The target was an RNA-binding protein from Vagococcus.

Target sequence: MAEELLALVLSGQKTGTSSAYQAYEDGDEPLPQVTDLSIILNGQGQPVCLIQTTSVEISPFNQVSEIQAFKEGEGDRTLAYWQTVHQEFWEREFQGSTLTFKPEMLIVYEEFKVIFQ

Starting nanobody, numbered sequentially along its chain: DVQLVESGGGSVQAGGSLRLSCAASGKISSDDLMGWFRQAPGKEREGVAAGVRSLGVTYYADSVKGRFTVSLDNAENTVYLQMNSLKPEDTALYYCAALPSRASGDRVVFRNSYWGQGTQVTVSS

Co-folded model of the target and the binder:
């Protein structure tokens, strides 16, 4: 996880995160489930904290709420900021693949709490 | 499949010690999360101590730091909880848990947990 995002998690400002639904299908990776425990690794692969998944919701990118954007904790915590940075992120991630960013693409939204740090 | 059997619970006076053991019926990987959780009557289950050998981490709840020590013996396929300086508020049903790991990007995810039936710890004043 990027160091600035991890700092937001450890401070309690970031309690939600989003990923592209298609990445789970393409990667043969199970979706997050409520009660999953996870050790978060920093950019050097070192363990930093243990979280528990408390909520999972799948919805289109263009239906993400202001509350969800606030809980993800990035920038000024607005929906506009969230949409801008996440569209730019997925446009970069999809370069060289068969995927294209679309406003209606499904987002896996996960809420979590830090249980140990 | 892994089956977990806890032992070592019992009654002790405040200030005393107990050592809980959890024997697993299958091989425990060094990548698995192993730990102890507890639940007092009328309260939610809470994490007590856990660790992953391959990552070199152990975690403890603030209420038990300095008093409890979790350890894993792969050769015996057993997880221990050494509980010292016990207090009445440590009274609870203690569960052993083993959770298989899966690497996933910037995380190690633990899912499909195996739980023991629990062992009762009672600390009298």
């Amino acid at each position: 996880m990027a160091e600035e995002l991890l700092a937001l998690v450890l401070s309690g400002q970031k309690t939600g995160t989003s990923s592209a639904y298609q990445a789970y299908e393409d990667g043969d990776e199970p979706l997050p489930q409520v009660t999953d425990l996870s050790i978060i690794l920093n950019g050097q692969g070192q363990p930093v904290c243990l979280i528990q998944t408390t909520s999972v919701e799948i919805s289109p990118f263009n239906q993400v709420s202001e509350i969800q954007a606030f809980k993800e904790g990035e920038g000024d915590r607005t929906l506009a900021y969230w949409q801008t940075v996440h569209q730019e992120f997925w446009e970069r991630e999809f370069q060289g693949s068969t995927l294209t960013f679309k406003p209606e693409m499904l987002i896996v939204y996960e809420e979590f709490k830090v249980i140990f740090q | 499949d892994v089956q977990l059997v806890e032992s070592g619970g019992g009654s002790v006076q405040a200030g005393g010690s107990l050592r809980l053991s959890c024997a697993a019926s299958g091989k425990i990987s060094s990548d698995d999360l192993m730990g102890w959780f507890r639940q007092a009557p009328g309260k939610e289950r809470e994490g007590v101590a856990a660790g992953v050998r391959s990552l070199g981490v152990t975690y403890y709840a603030d209420s038990v730091k300095g008093r409890f020590t979790v350890s894993l013996d792969n050769a015996e396929n057993t997880v221990y909880l050494q509980m010292n300086s016990l207090k009445p508020e440590d009274t609870a049903l203690y569960y052993c848990a083993a959770l298989p790991s899966r690497a996933s990007g910037d995380r190690v995810v633990f899912r499909n947990s195996y739980w023991g039936q629990g062992t009762q710890v009672t600390v009298s004043s």

All structures and outcomes described here were predicted by a model, and none was measured.

The first mutant had glutamate in place of Arg102 and alanine in place of Val108, both in the binder's CDR3. The modelled interface deteriorated sharply. Arg102 had rested on target Pro30, while Val108 had shared a backbone hydrogen bond with target Ile39 and packed against target Leu41. The mutant could not be placed reliably, so neither the reversed charge nor the smaller side chain could be singled out.

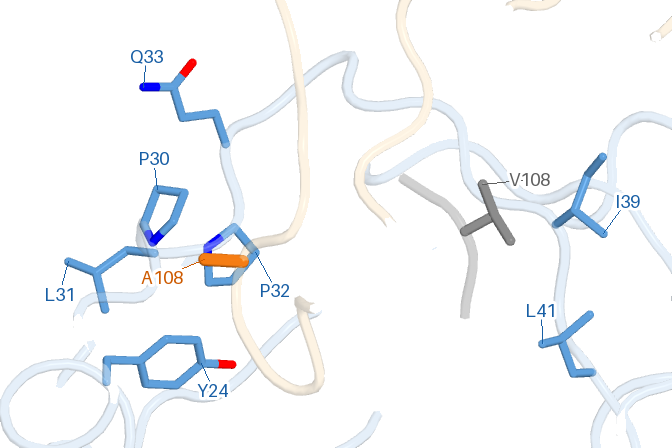
Alanine in place of Val108, overlaid on the earlier pose near target Ile39 and Leu41, with the old side chain gray, the new one orange and the target blue. Only one of the repeated predictions is pictured each time, with dashes for its possible hydrogen bonds; a bond that most other predictions lack is treated as absent in the text.

With isoleucine in place of Thr58, asparagine in place of Asp106 and isoleucine in place of Val109, the modelled interface improved. Asn106 kept the backbone hydrogen bond to target Leu41 but gave up the aspartate's contacts with target Met1. Ile109 still lay against target Asp36, and Ile58 made no lasting contact. Elsewhere, binder Tyr59 reached target Gln117 and binder Arg107 gained a hydrogen bond to target Ser38. This mutant became the incumbent, the design on which further replacements were made.

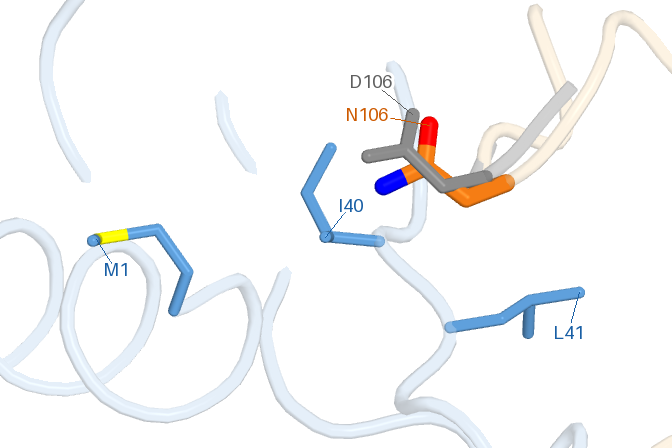
Asparagine in place of Asp106, beside target Met1, Ile40 and Leu41.

Arginine in place of Ser104, with glycine in place of Ser113, improved the modelled interface again. Ser104 had hydrogen-bonded to target Glu29. The longer arginine packed against that residue and also reached Tyr24 on a target helix, hydrogen-bonding to it. A positive charge plausibly suited the acidic neighbour, while position 113 had no steady contact. Contacts with target Leu37 and the Asp28 backbone were lost elsewhere, but both replacements were carried forward.

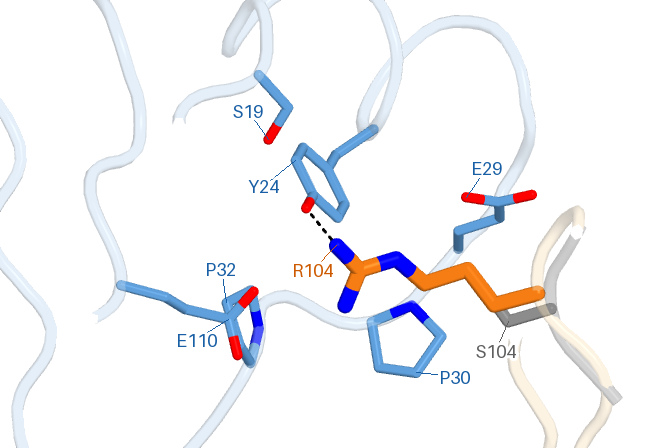
Arginine in place of Ser104, near target Tyr24 and Glu29.

The next mutant combined lysine in place of Leu55, leucine in place of Arg102, tryptophan in place of Ile109 and leucine in place of Phe110. Its modelled interface deteriorated severely, and no dependable pose emerged. Leu55 and Phe110 had both covered Ile39 on a target strand, so adding charge and removing a ring there may have spoiled a hydrophobic patch.

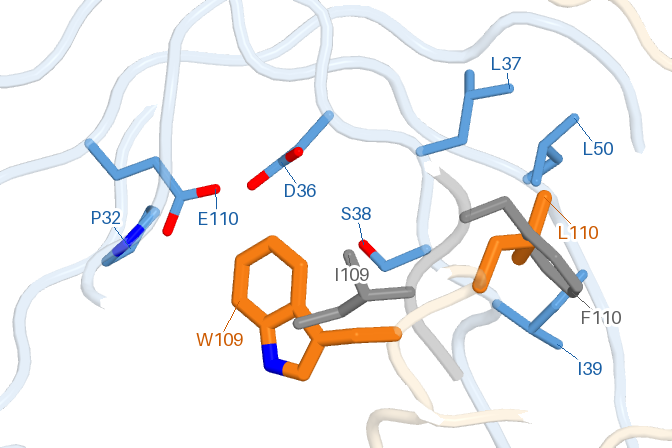
Leucine in place of Phe110 and tryptophan in place of Ile109, with target Asp36, Leu37 and Ile39.

Threonine in place of Val52, valine in place of Leu99, aspartate in place of Val108 and alanine in place of Arg111 made the modelled interface deteriorate greatly. The binder's position became uncertain. Alanine could not reproduce the salt bridge from Arg111 to target Asp36, and aspartate brought a charge to where Val108 had met target Leu41, both plausible costs. Val52 and Leu99 had only grazed the target.

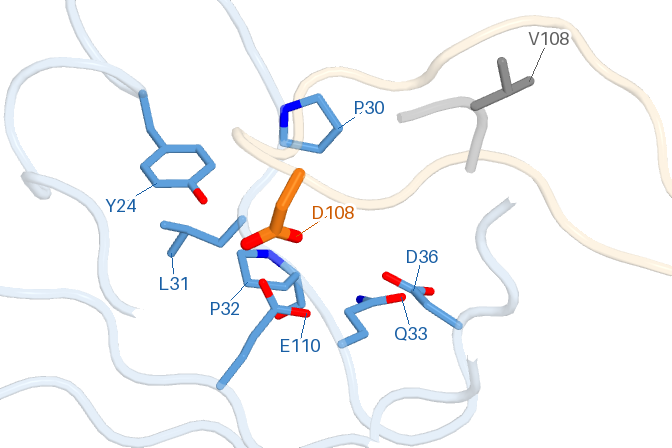
Aspartate in place of Val108, overlaid on the earlier pose, with target Tyr24, Pro32 and Asp36 among the residues drawn.

Another mutant carried aspartate in place of Gly56, phenylalanine in place of Tyr59, phenylalanine in place of Arg102 and arginine in place of Ala103. The modelled interface improved, and all four entered the incumbent. Lacking a hydroxyl, Phe59 in CDR2 lost the hydrogen bond to the backbone of target Cys49, but its packing spread to the nonpolar target residues Pro47, Val48 and Leu50. Phe102 stayed on target Pro30, Arg103 brushed target Leu41, and Asp56 found no steady partner. No single replacement could be credited.

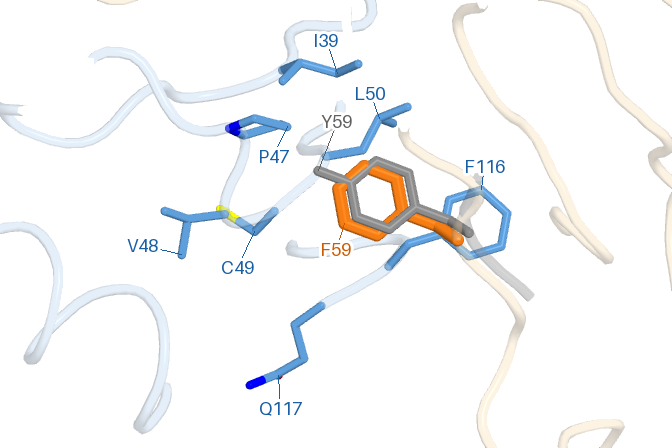
Phenylalanine in place of Tyr59, among target Ile39, Pro47 to Leu50, Phe116 and Gln117.

Given threonine in place of Phe59, arginine in place of Ile109 and lysine in place of Phe110, the modelled interface deteriorated steeply. No trustworthy pose was found. The two rings had covered hydrophobic target residues including Leu37, Ile39 and Phe116, which a small polar side chain and a charged one probably suited poorly.

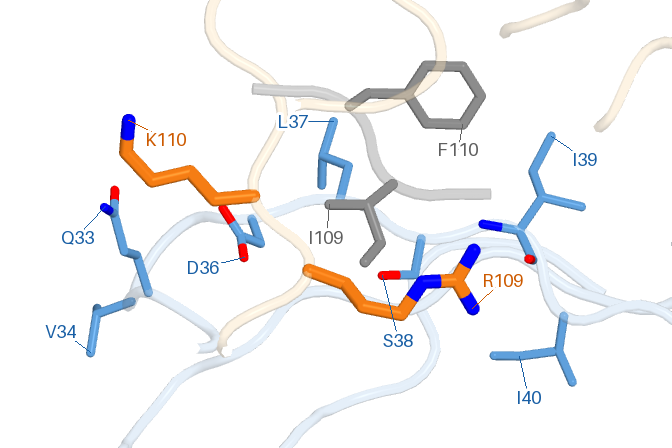
Lysine in place of Phe110 and arginine in place of Ile109, overlaid on the earlier pose along target Asp36 to Ile40.

Isoleucine in place of Leu55, lysine in place of Asn106 and leucine in place of Phe110 also caused a large deterioration in the modelled interface. Each new residue kept its predecessor's contacts, so these explained little. The losses lay elsewhere, as binder Leu33, Ala50 and Phe59 parted from target Leu50, Phe116 and Pro47 respectively, perhaps because the binder sat differently.

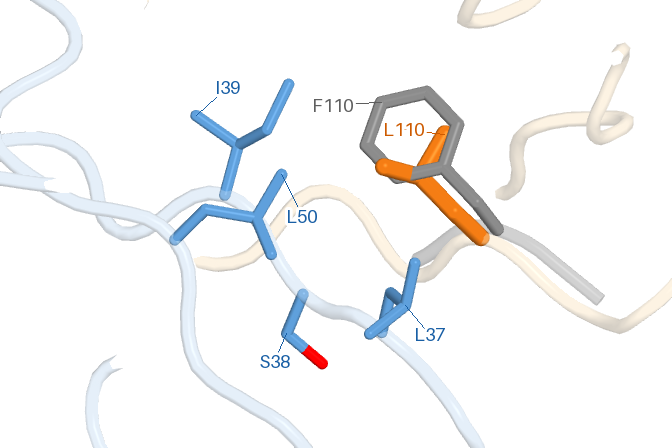
Leucine in place of Phe110, beside target Leu37, Ile39 and Leu50.

A mutant with leucine in place of Val57, threonine in place of Arg107 and leucine in place of Val108 saw its modelled interface deteriorate sharply. Thr107 hydrogen-bonded to the backbone of target Ile39 but lacked the arginine's salt bridge to target Glu110 and its contacts with target Ser38 and Ile40. Leu108 kept its backbone bond yet left target Leu41, while Leu57 remained on target Pro47. The loss of reach and charge at 107 likely contributed.

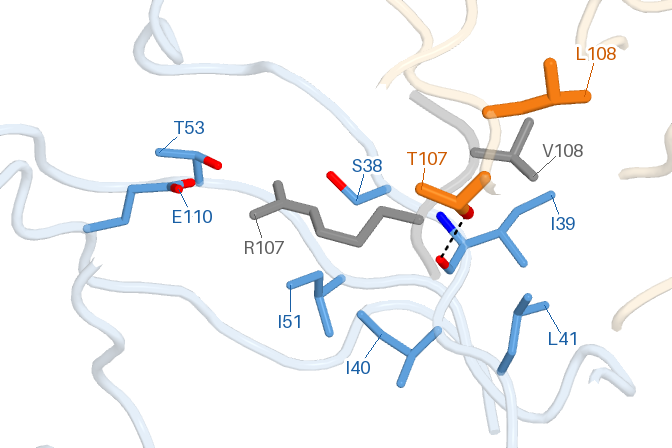
Threonine in place of Arg107 and leucine in place of Val108, with target Ser38 to Leu41 and Glu110.

Next came arginine in place of Val108, alanine in place of Ile109 and tyrosine in place of Phe110. The modelled interface deteriorated heavily. All three new residues merely skimmed the target, and the backbone hydrogen bonds to its Leu37, Ile39 and Leu41 disappeared. CDR3 had apparently come away from the strand it had paired with.

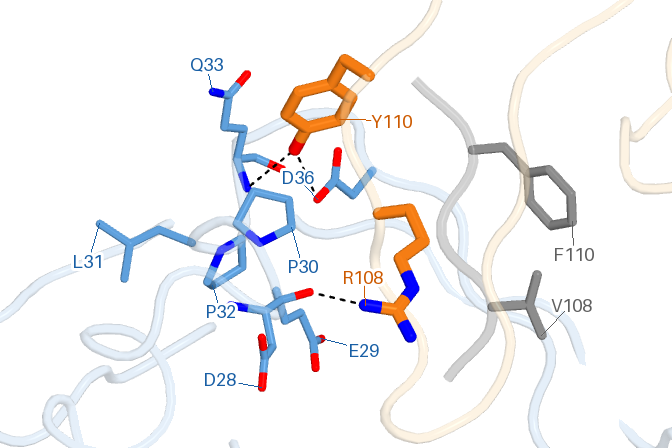
Tyrosine in place of Phe110 and arginine in place of Val108, near target Pro30 and Asp36, with the old binder overlaid on the new pose.

With lysine in place of Leu99, glutamine in place of Val108, tryptophan in place of Phe110 and lysine in place of Arg111, the modelled interface again deteriorated greatly. Lys99 and Trp110 packed against target Leu37, and Lys111 preserved the salt bridge to target Asp36. Gln108, however, lost the backbone bond to target Ile39 and the contact with target Leu41. Valine favors extended strands, which may have helped it fit there.

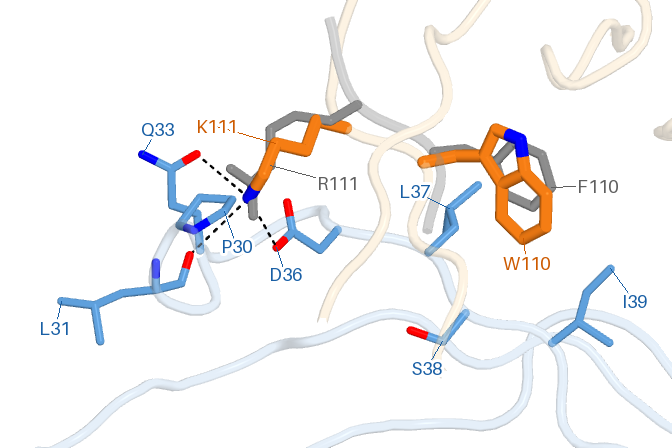
Lysine in place of Arg111 and tryptophan in place of Phe110, with target Leu31, Asp36 and Leu37.

Glutamine in place of Arg53, tyrosine in place of Phe59 and isoleucine in place of Leu99 left the modelled interface essentially unchanged, and the incumbent stayed. Tyr59 regained its hydrogen bond to the backbone of target Cys49 while packing less widely, and the other two positions had little or no contact. Either ring therefore seemed acceptable at 59.

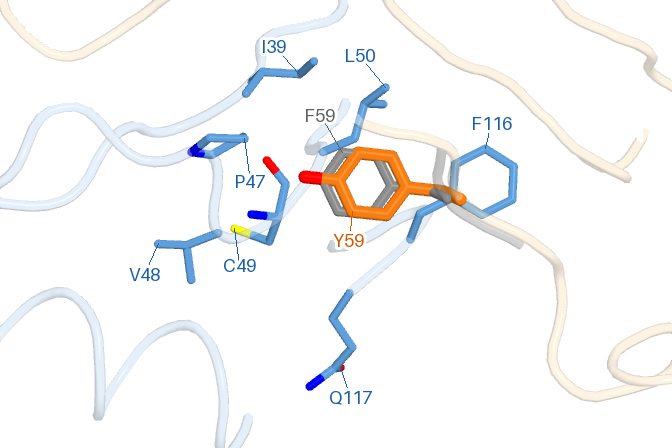
Tyrosine in place of Phe59, beside target Ile39, Cys49 and Phe116.

When the binder had leucine in place of Phe102, tyrosine in place of Arg104 and arginine in place of Ile109, the modelled interface deteriorated. Leu102 let go of target Pro30, and Tyr104 lacked the incumbent's contact with target Tyr24 and salt bridge to target Glu29. Binder Asn106 also lost its backbone bond. Arg109 formed salt bridges with target Asp36 and Glu110, but these evidently did not compensate.

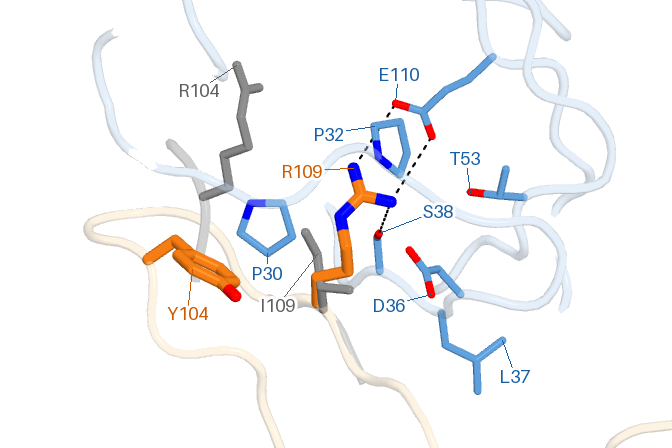
Arginine in place of Ile109 and tyrosine in place of Arg104, with target Pro30, Asp36 and Glu110.

Threonine in place of Leu55 and glutamine in place of Arg107 brought a severe deterioration of the modelled interface. The shorter Thr55 no longer reached target Ile39. Neutral Gln107 only brushed target Ile40, without the salt bridge to target Glu110 or the hydrogen bond to target Ser38. This again suggested a need for arginine at 107, although the replacement at 55 may have shared the blame.

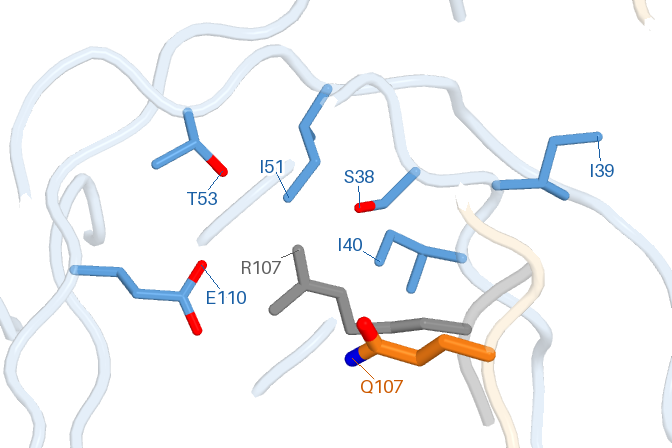
Glutamine in place of Arg107, near target Ser38, Ile40 and Glu110.

With alanine in place of Arg103 and valine in place of Ile109, both returns to the starting residue, the modelled interface held about level. Ala103 shed a marginal contact, and Val109 lay on target Asp36 as isoleucine had. Binder Arg104 moved its salt bridge from target Glu29 to Glu110, while binder Arg107 and Val108 lost some contact. Neither replacement was kept.

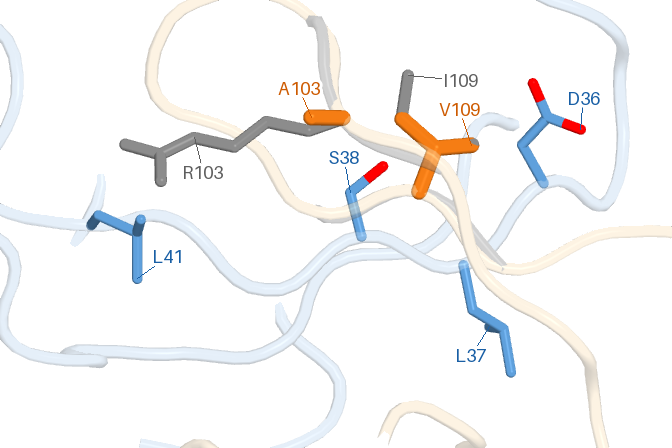
Valine in place of Ile109 and alanine in place of Arg103, with target Asp36 and Leu41.

A further mutant had isoleucine in place of Leu99, phenylalanine in place of Asn106, alanine in place of Ile109 and tryptophan in place of Arg111. Its modelled interface deteriorated sharply. Phe106 found new packing on target Ala2, Asn42 and Gly43, but Ala109 left target Asp36. Trp111 rested on target Pro30 without the arginine's salt bridge or its hydrogen bond to the backbone of target Leu31. The losses around Asp36 probably outweighed the gain.

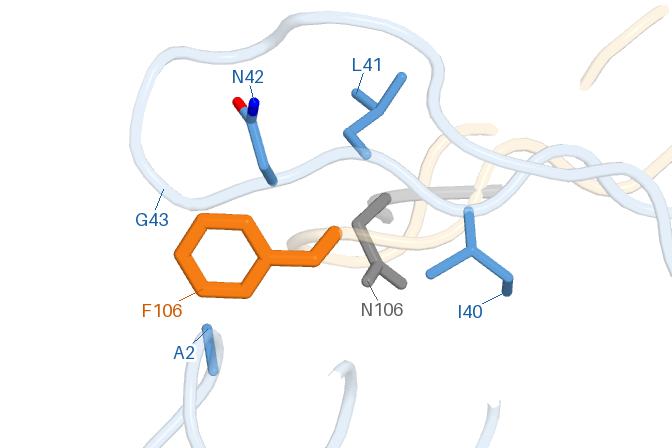
Phenylalanine in place of Asn106, beside target Ala2, Leu41, Asn42 and Gly43.

Tryptophan in place of Phe110 and lysine in place of Arg111, now on their own, made the modelled interface deteriorate greatly. Trp110 kept the backbone bond to target Leu37 but no longer packed against it. Lys111 retained the salt bridge to target Asp36 but left target Gln33. Binder Leu33, Ala50 and Phe59 lost the same contacts as in the earlier mutant with Ile55, Lys106 and Leu110. Preserving aromatic character and charge was not enough, which suggested that shape mattered at one or both positions.

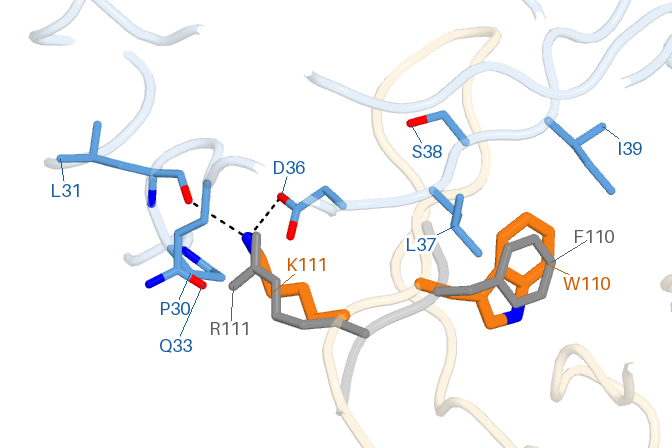
Lysine in place of Arg111 and tryptophan in place of Phe110, near target Gln33, Asp36, Leu37 and Ile39.

The best design overall was the sixth mutant, whose modelled interface had improved greatly over the start. It carried Asp56, Ile58, Phe59, Phe102, Arg103, Arg104, Asn106, Ile109 and Gly113.

Final sequence: DVQLVESGGGSVQAGGSLRLSCAASGKISSDDLMGWFRQAPGKEREGVAAGVRSLDVIFYADSVKGRFTVSLDNAENTVYLQMNSLKPEDTALYYCAALPSFRRGNRVIFRNGYWGQGTQVTVSS

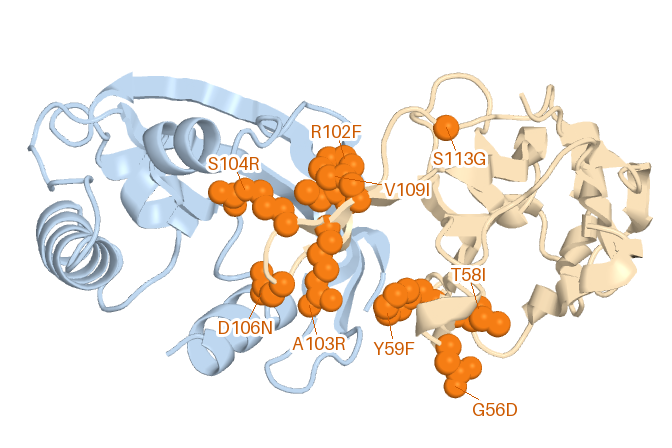
The whole final complex, with the target pale blue, the binder pale orange and the side chains that differ from the start as orange spheres.

The predictions favored a CDR3 that paired with the target's strand, using backbone hydrogen bonds from binder positions 106, 108 and 110 to target Leu41, Ile39 and Leu37. Along this stretch they favored valine at 108, isoleucine or valine at 109, and phenylalanine at 110. Binder arginines at 104, 107 and 111 met the target's acidic Glu29, Glu110 and Asp36. In CDR2, leucine at 55 and phenylalanine or tyrosine at 59 covered the hydrophobic surface around target Ile39, with the ring extending to target Phe116.

Because replacements always came in groups, these preferences remained inferences. Still, every mutant that altered binder Leu55, Arg107, Val108, Phe110 or Arg111 had a much poorer modelled interface, even when the exchanges were conservative. The predictions therefore favored leaving those residues intact, keeping charge off the hydrophobic patch, and not trading the strand pairing for new contacts nearby.